# Mutating a minibinder against a Carnobacterium phosphopantetheine-binding protein

A phenylalanine is the only aromatic residue at this site on a phosphopantetheine-binding protein from Carnobacterium. It shares the surface with isoleucines, leucines and a mixture of polar and charged side chains. The structures described here, and all effects on binding, come from computation rather than measurement.

Target: MDRLLLKTSKIGKIKIRDETKIRDDLGIDSLSFITLIIELEKKFDTKLLITESDFSESLSVMRIKEIVKLSIKNK

Starting 81-residue minibinder: PHREVRDVAAFVAYLRKLVAKNKGSSKGDELAALLAKAETDLTLVIKEIGKPNPDEDKAMRILIKILETVLNIVRILVALN

Modelled complex:
């Protein structure tokens, strides 16, 4: 998870924690976020259960980890 | 918001080319419908941000809808490859 987030992030040297915000702290724009979702779906061979609020809110690393876990469970 | 909308518009134009290449596929009609929805919403958001006093919340809601639609287009294109 952390390496993929750092690869997608343009900041590069920030410590990633569960409370880290994908957009606000890592500077991941909308298109980079789409790319991140696709790369995670390929990595875990599952469709991520992304909700509309996940696009519009300051999404945390904790929330994206939760989405991945839930998406794997519902495979 | 103008820069993000501009970047999304460019990506939608790129997707239009890929959707055209997949016109004959089993998903061609679905891709065309999703693209049309994205282009309609893109027109709406461009009109909103071009106003003298844009409603930023409205523009963001439209942009989010575009992003959801774009995600679905990309998911289908990836599955076809």
């Amino acid at each position: 998870m952390d390496r993929l987030l750092l690869k997608t992030s343009k900041i590069g040297k920030i410590k990633i924690r569960d409370e880290t915000k994908i957009r606000d702290d890592l500077g991941i724009d909308s298109l980079s976020f789409i790319t991140l979702i696709i790369e995670l779906e390929k990595k875990f061979d599952t469709k991520l259960l992304i909700t509309e609020s996940d696009f519009s809110e300051s999404l945390s690393v904790m929330r994206i980890k939760e989405i991945v876990k839930l998406s794997i469970k519902n495979k | 918001p103008h820069r993000e909308v501009r970047d999304v518009a460019a990506f939608v134009a790129y997707l239009r080319k890929l959707v055209a290449k997949n016109k004959g596929s089993s998903k061609g009609d679905e891709l065309a419908a999703l693209l049309a929805k994205a282009e309609t919403d893109l027109t709406l958001v461009i009109k909103e941000i071009g106003k003298p006093n844009p409603d930023e919340d409205k523009a963001m809601r439209i942009l989010i809808k575009i992003l959801e639609t774009v995600l679905n287009i990309v998911r289908i294109l990836v599955a076809l490859n």

The phenylalanine is target F55. Binder helix 3 lies against it and against target I37 and I38, while helix 1 meets target S30 and L31. Each design is made from, and compared with, the best so far, called the parent. All mutations are in the binder.

## Design 1: S26K+K51S

S26K+K51S is predicted to leave the complex essentially unchanged. Both positions lie in binder loops and make no lasting contact with the target before or after, which probably explains why moving a positive charge between them matters little. The starting design remains the parent.

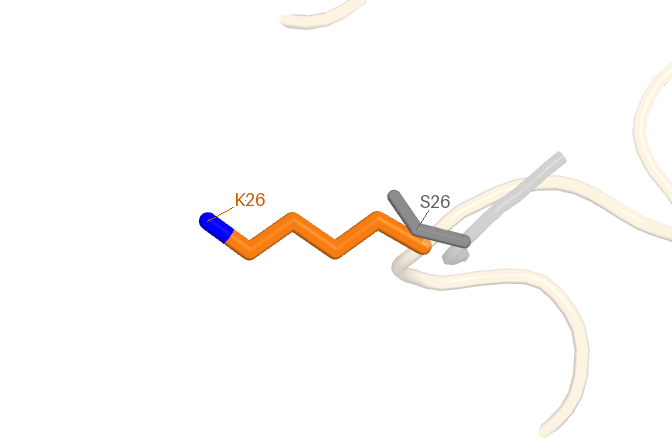
S26K, with no target residue near enough to draw; close-ups show the old side chain in gray, the new one in orange and target residues in blue. In every panel, a dashed line is a polar contact in that particular model; only those that persist from model to model count as bonds in the text.

## Design 2: V8A+L71F

The predicted effect of V8A+L71F on binding is severely detrimental. In the parent, V8 of helix 1 rests on target L31, and L71 of helix 3 on target I37 and I38. The variant has no reliable bound arrangement. Alanine may be too small, or phenylalanine too bulky against the branched isoleucines, but the two effects cannot be separated.

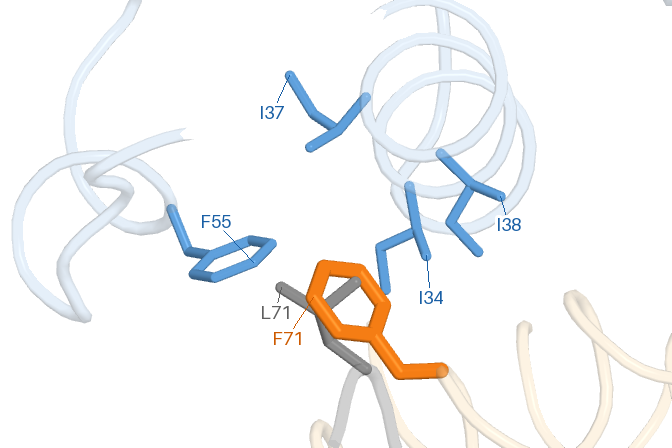
L71F with target I34, I37, I38 and F55.

## Design 3: F11Y+M60R

Tighter binding is computed for F11Y+M60R. In helix 1, Y11 lies against target L31 as F11 did, keeping the aromatic ring and adding a hydroxyl. At position 60 in helix 3, neither methionine nor arginine holds a steady contact. The contacts do not explain the gain or show which mutation provides it. Both are carried into the new parent.

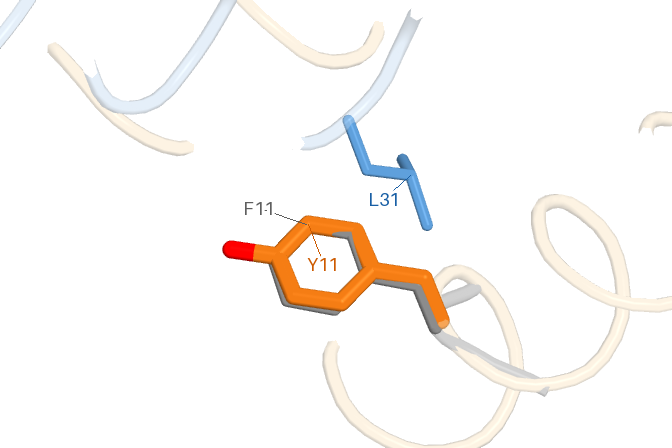
F11Y beside target L31.

## Design 4: Y11D+I64V

As modelled, Y11D+I64V looks like a far worse binder than the parent. D11 still touches target L31 and adds a hydrogen bond to target S30. In helix 3, I64 lay against target E52 and F55, whereas V64 meets target F55 and S56.

Elsewhere, binder V74 gains contact with target I34, but binder E4 and V8 lose their packing against target S30 and L31, respectively. This suggests a shift in how the binder sits, perhaps caused by a charge beside leucine or by the shorter valine.

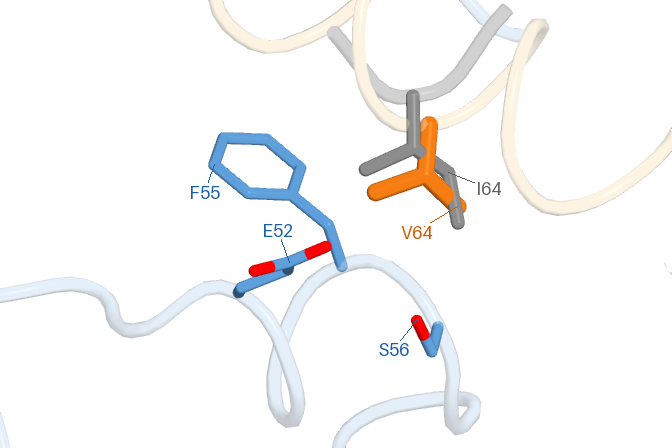
I64V with target E52, F55 and S56.

## Design 5: D7G+R75L

D7G+R75L is predicted to destabilize the complex greatly. R75, in helix 3, forms a salt bridge with target E41, hydrogen-bonds to the backbone of target L48 and lies against target K47 despite their like charges. Leucine can make neither polar interaction, a plausible reason why the variant cannot be placed with confidence. D7G removes a helix 1 acid near target D29, though glycine may also loosen the helix.

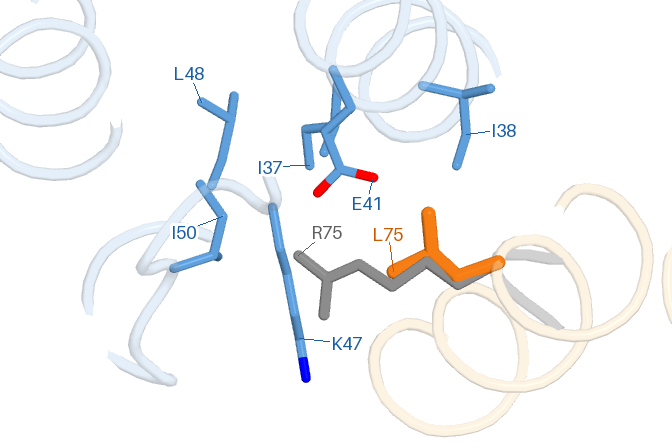
R75L, laid onto the parent's pose, with target residues including E41, K47 and L48.

## Design 6: V70W+L71V

The modelled effect of V70W+L71V on binding is strongly unfavorable. In the parent's helix 3, V70 only grazes target I34, while L71 nestles against target I34, I37 and I38. No dependable pose emerges for the variant. Valine may fall short of this isoleucine patch, and the large tryptophan may crowd its edge.

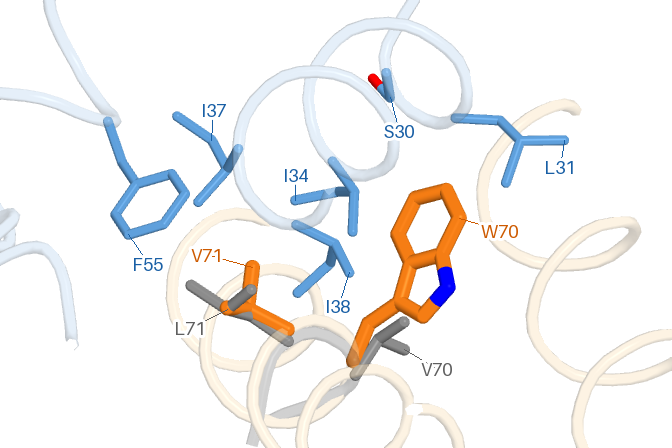
L71V and V70W with target S30, L31, I34, I37, I38 and F55.

## Design 7: D7G+V8I

Computed binding is about the same for D7G+V8I. I8 keeps the hydrophobic contact that V8 made with target L31. G7 brushes that leucine and no longer puts a negative charge near target D29. Neither mutation is kept, but the tolerance of D7G here points to R75L as the likelier cause of the loss in design 5.

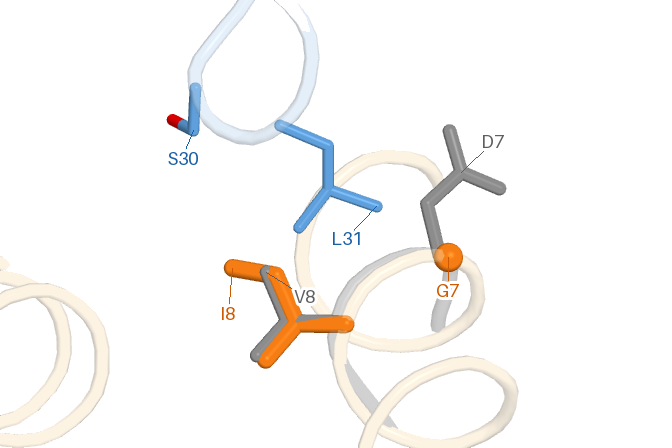
V8I and D7G beside target S30 and L31.

## Design 8: K65I+E68S

In the prediction, K65I+E68S looks like neither a better nor a worse binder than the parent. Position 65 in helix 3 only skims target E52 with either side chain. E68 rests on target F55 but brings its charge close to target E52, while S68 sheds the charge and most of the contact. Reduced repulsion and lost packing may cancel. The parent stays.

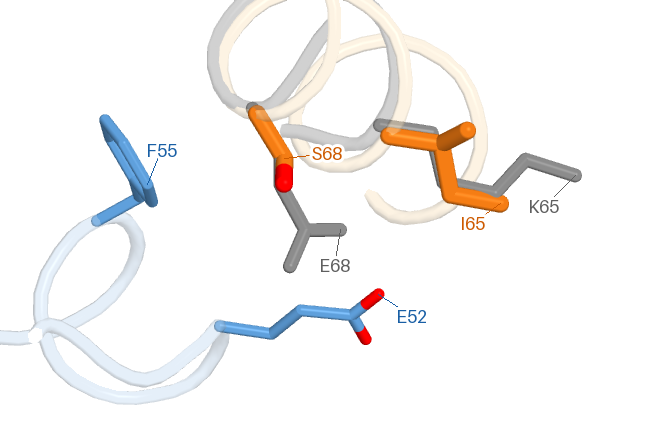
E68S and K65I with target E52 and F55.

## Design 9: Y11F+L71P

Y11F+L71P is expected to destabilize the complex severely, and its bound geometry is uncertain. Y11F merely restores the ring that met target L31 in the starting design, so L71P is the stronger suspect. Proline gives up leucine's reach into the target's isoleucines and lacks the backbone amide hydrogen needed within a helix.

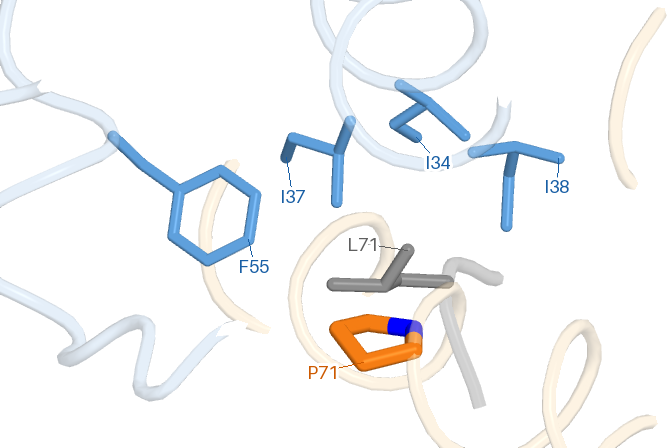
L71P, laid onto the parent's pose, with target I34, I37, I38 and F55.

## Design 10: D7W+V78T

The computed effect of D7W+V78T on binding is highly detrimental. In the parent, D7 sits near target D29, and V78, late in helix 3, lightly touches target I38 and K42. The variant finds no convincing placement, and these modest contacts do not explain so large a loss. Tryptophan's bulk or threonine's polarity could contribute.

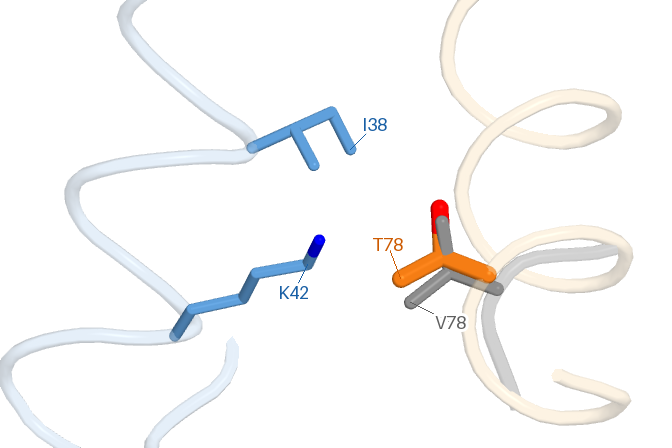
V78T beside target I38 and K42.

## Design 11: E4S+I64R

Much weaker binding is computed for E4S+I64R. The parent's E4, in helix 1, forms a salt bridge with target R23 and both hydrogen-bonds to and rests against target S30. Serine cannot keep that salt bridge, while I64R puts a long, charged side chain where isoleucine met target E52 and F55. Either could explain why the variant lacks a well-defined pose.

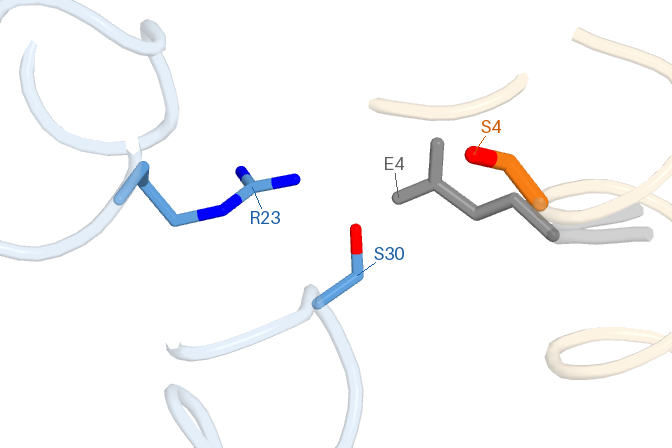
E4S, laid onto the parent's pose, with target R23 and S30.

## Design 12: K65P+L67A

The K65P+L67A variant is predicted to be a far poorer binder than the parent, with no trustworthy bound structure. K65 has little contact to lose, but proline there may distort helix 3. On the same helix, alanine removes most of the side chain that L67 laid against target S30 and F55. Backbone shape and packing may both suffer.

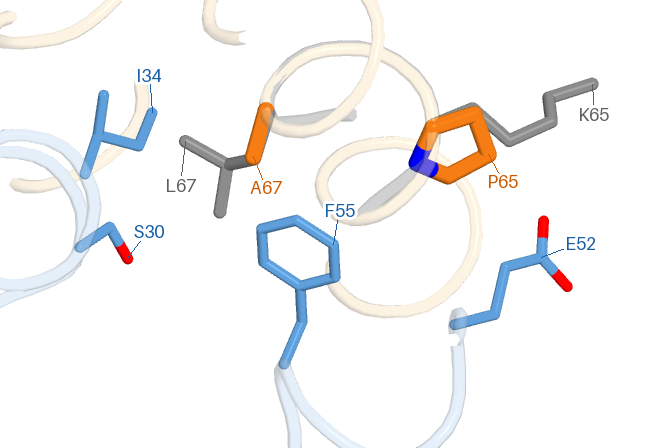
L67A and K65P, laid onto the parent's pose, with target S30, I34, E52 and F55.

## Design 13: I64V+L71T

I64V+L71T strongly destabilizes the modelled complex. V64 keeps contact with target E52 and F55 and adds target S56. The smaller, polar T71 leaves target I34, I37 and I38 for target F55. Binder E68 now presses against target E52, another acid, while binder E4 and V8 lose their packing on target S30 and L31.

Leaving the isoleucine patch is probably costly. However, design 4 also contains I64V and loses the same helix 1 contacts, so L71T cannot take all the blame.

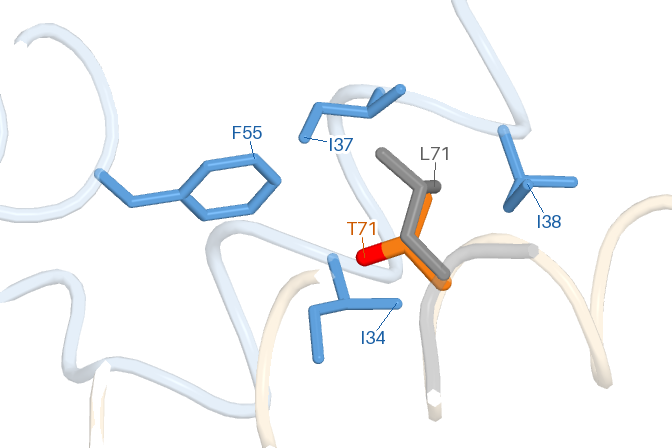
L71T with target I34, I37, I38 and F55.

## Design 14: K65R+R75Q

The predicted effect of K65R+R75Q on binding is very unfavorable, and the binder's position becomes uncertain. K65R preserves the charge near target E52. R75Q retains the ability to hydrogen-bond but cannot form the salt bridge with target E41. Together with design 5, this suggests that position 75 depends on arginine's charge and reach.

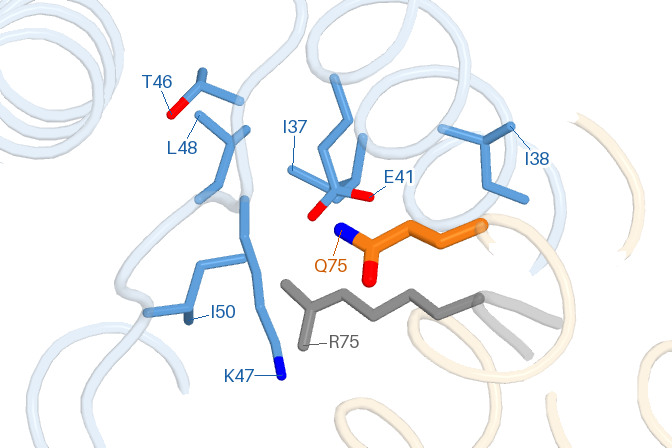
R75Q with target residues including E41, K47 and L48.

## Design 15: E4D+D7S

Weaker binding is computed for E4D+D7S. D4 keeps the salt bridge with target R23 and the hydrogen bond to target S30, but no longer packs against that serine. S7 removes the charge near target D29 and grazes target L31. The shorter acid may fit less comfortably, although a cost from D7S cannot be excluded.

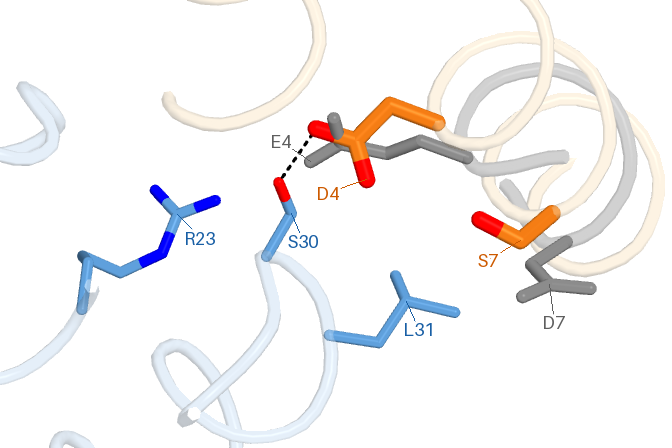
E4D and D7S with target R23, S30 and L31.

## Design 16: E68M+V74L

As modelled, E68M+V74L looks like a better binder than the parent. M68 removes the like charge near target E52, keeps contact with target F55 and reaches target I50. Further along helix 3, L74 lies against target I38 as V74 did. Binder R60 gains a hydrogen bond to the backbone of target F55, and binder R75 adds packing against target E41, although binder E4 loses its packing on target S30.

Unlike serine in design 8, methionine may relieve repulsion while also covering hydrophobic surface. The larger leucine could contribute too, and both mutations pass into the new parent.

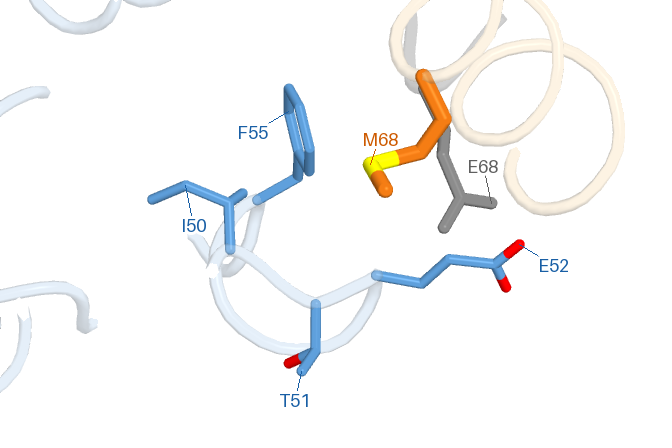
E68M with target I50, T51, E52 and F55.

## Design 17: L18E+V45A

L18E+V45A is predicted to leave the complex about as stable as before. Position 18 in helix 1 and position 45 in helix 2 have no persistent target contact with either the old or the new side chains, which fits the neutral result. Neither mutation is kept.

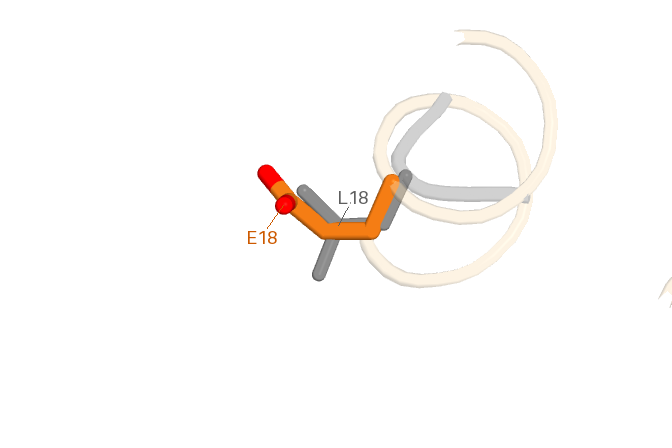
L18E, with no target residue near enough to draw.

## The resulting design

The best design overall is design 16, which carries F11Y+M60R+E68M+V74L. It is predicted to bind far better than the start, and its interface is modelled with confidence.

Final sequence: PHREVRDVAAYVAYLRKLVAKNKGSSKGDELAALLAKAETDLTLVIKEIGKPNPDEDKARRILIKILMTVLNILRILVALN

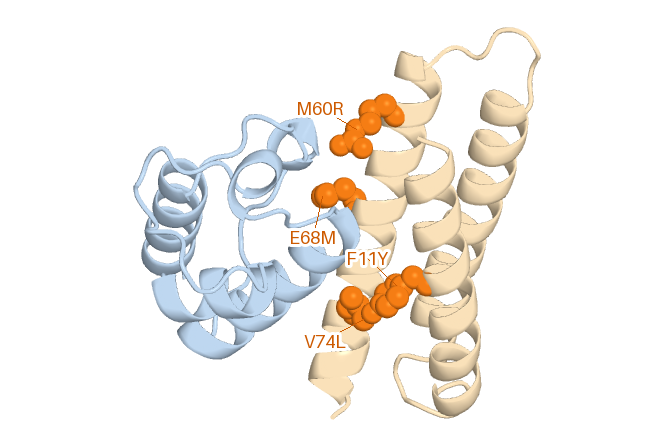
The whole final complex, with the target in pale blue, the binder in pale orange and side chains that differ from the start as orange spheres.

## What this target wants from a binder

The predictions favor a helix with a largely aliphatic face. Binder L71 covers target I34, I37 and I38, with binder L74 alongside, and binder I64, L67 and M68 gather around target F55. At position 68, a long, uncharged side chain appears to suit the space by target I50 and E52, though its gain is seen only together with V74L.

Around this core, the predictions favor long, complementary charges: arginine at binder position 75 for target E41, and glutamate at position 4 for target R23. Target L31 is well served by valine or isoleucine at binder position 8 and an aromatic ring at 11, with Y11 and R60 favored as a pair. Binder K65 ends in a salt bridge with target E52, although an earlier design tolerates its replacement.

The changes to avoid, each inferred from paired mutations, are replacing L71, neutralizing R75, shortening E4, I64 or L67, placing a charge at 11 or 64, and putting proline in helix 3. Tryptophan at the edge positions 7 and 70 also accompanies large predicted losses.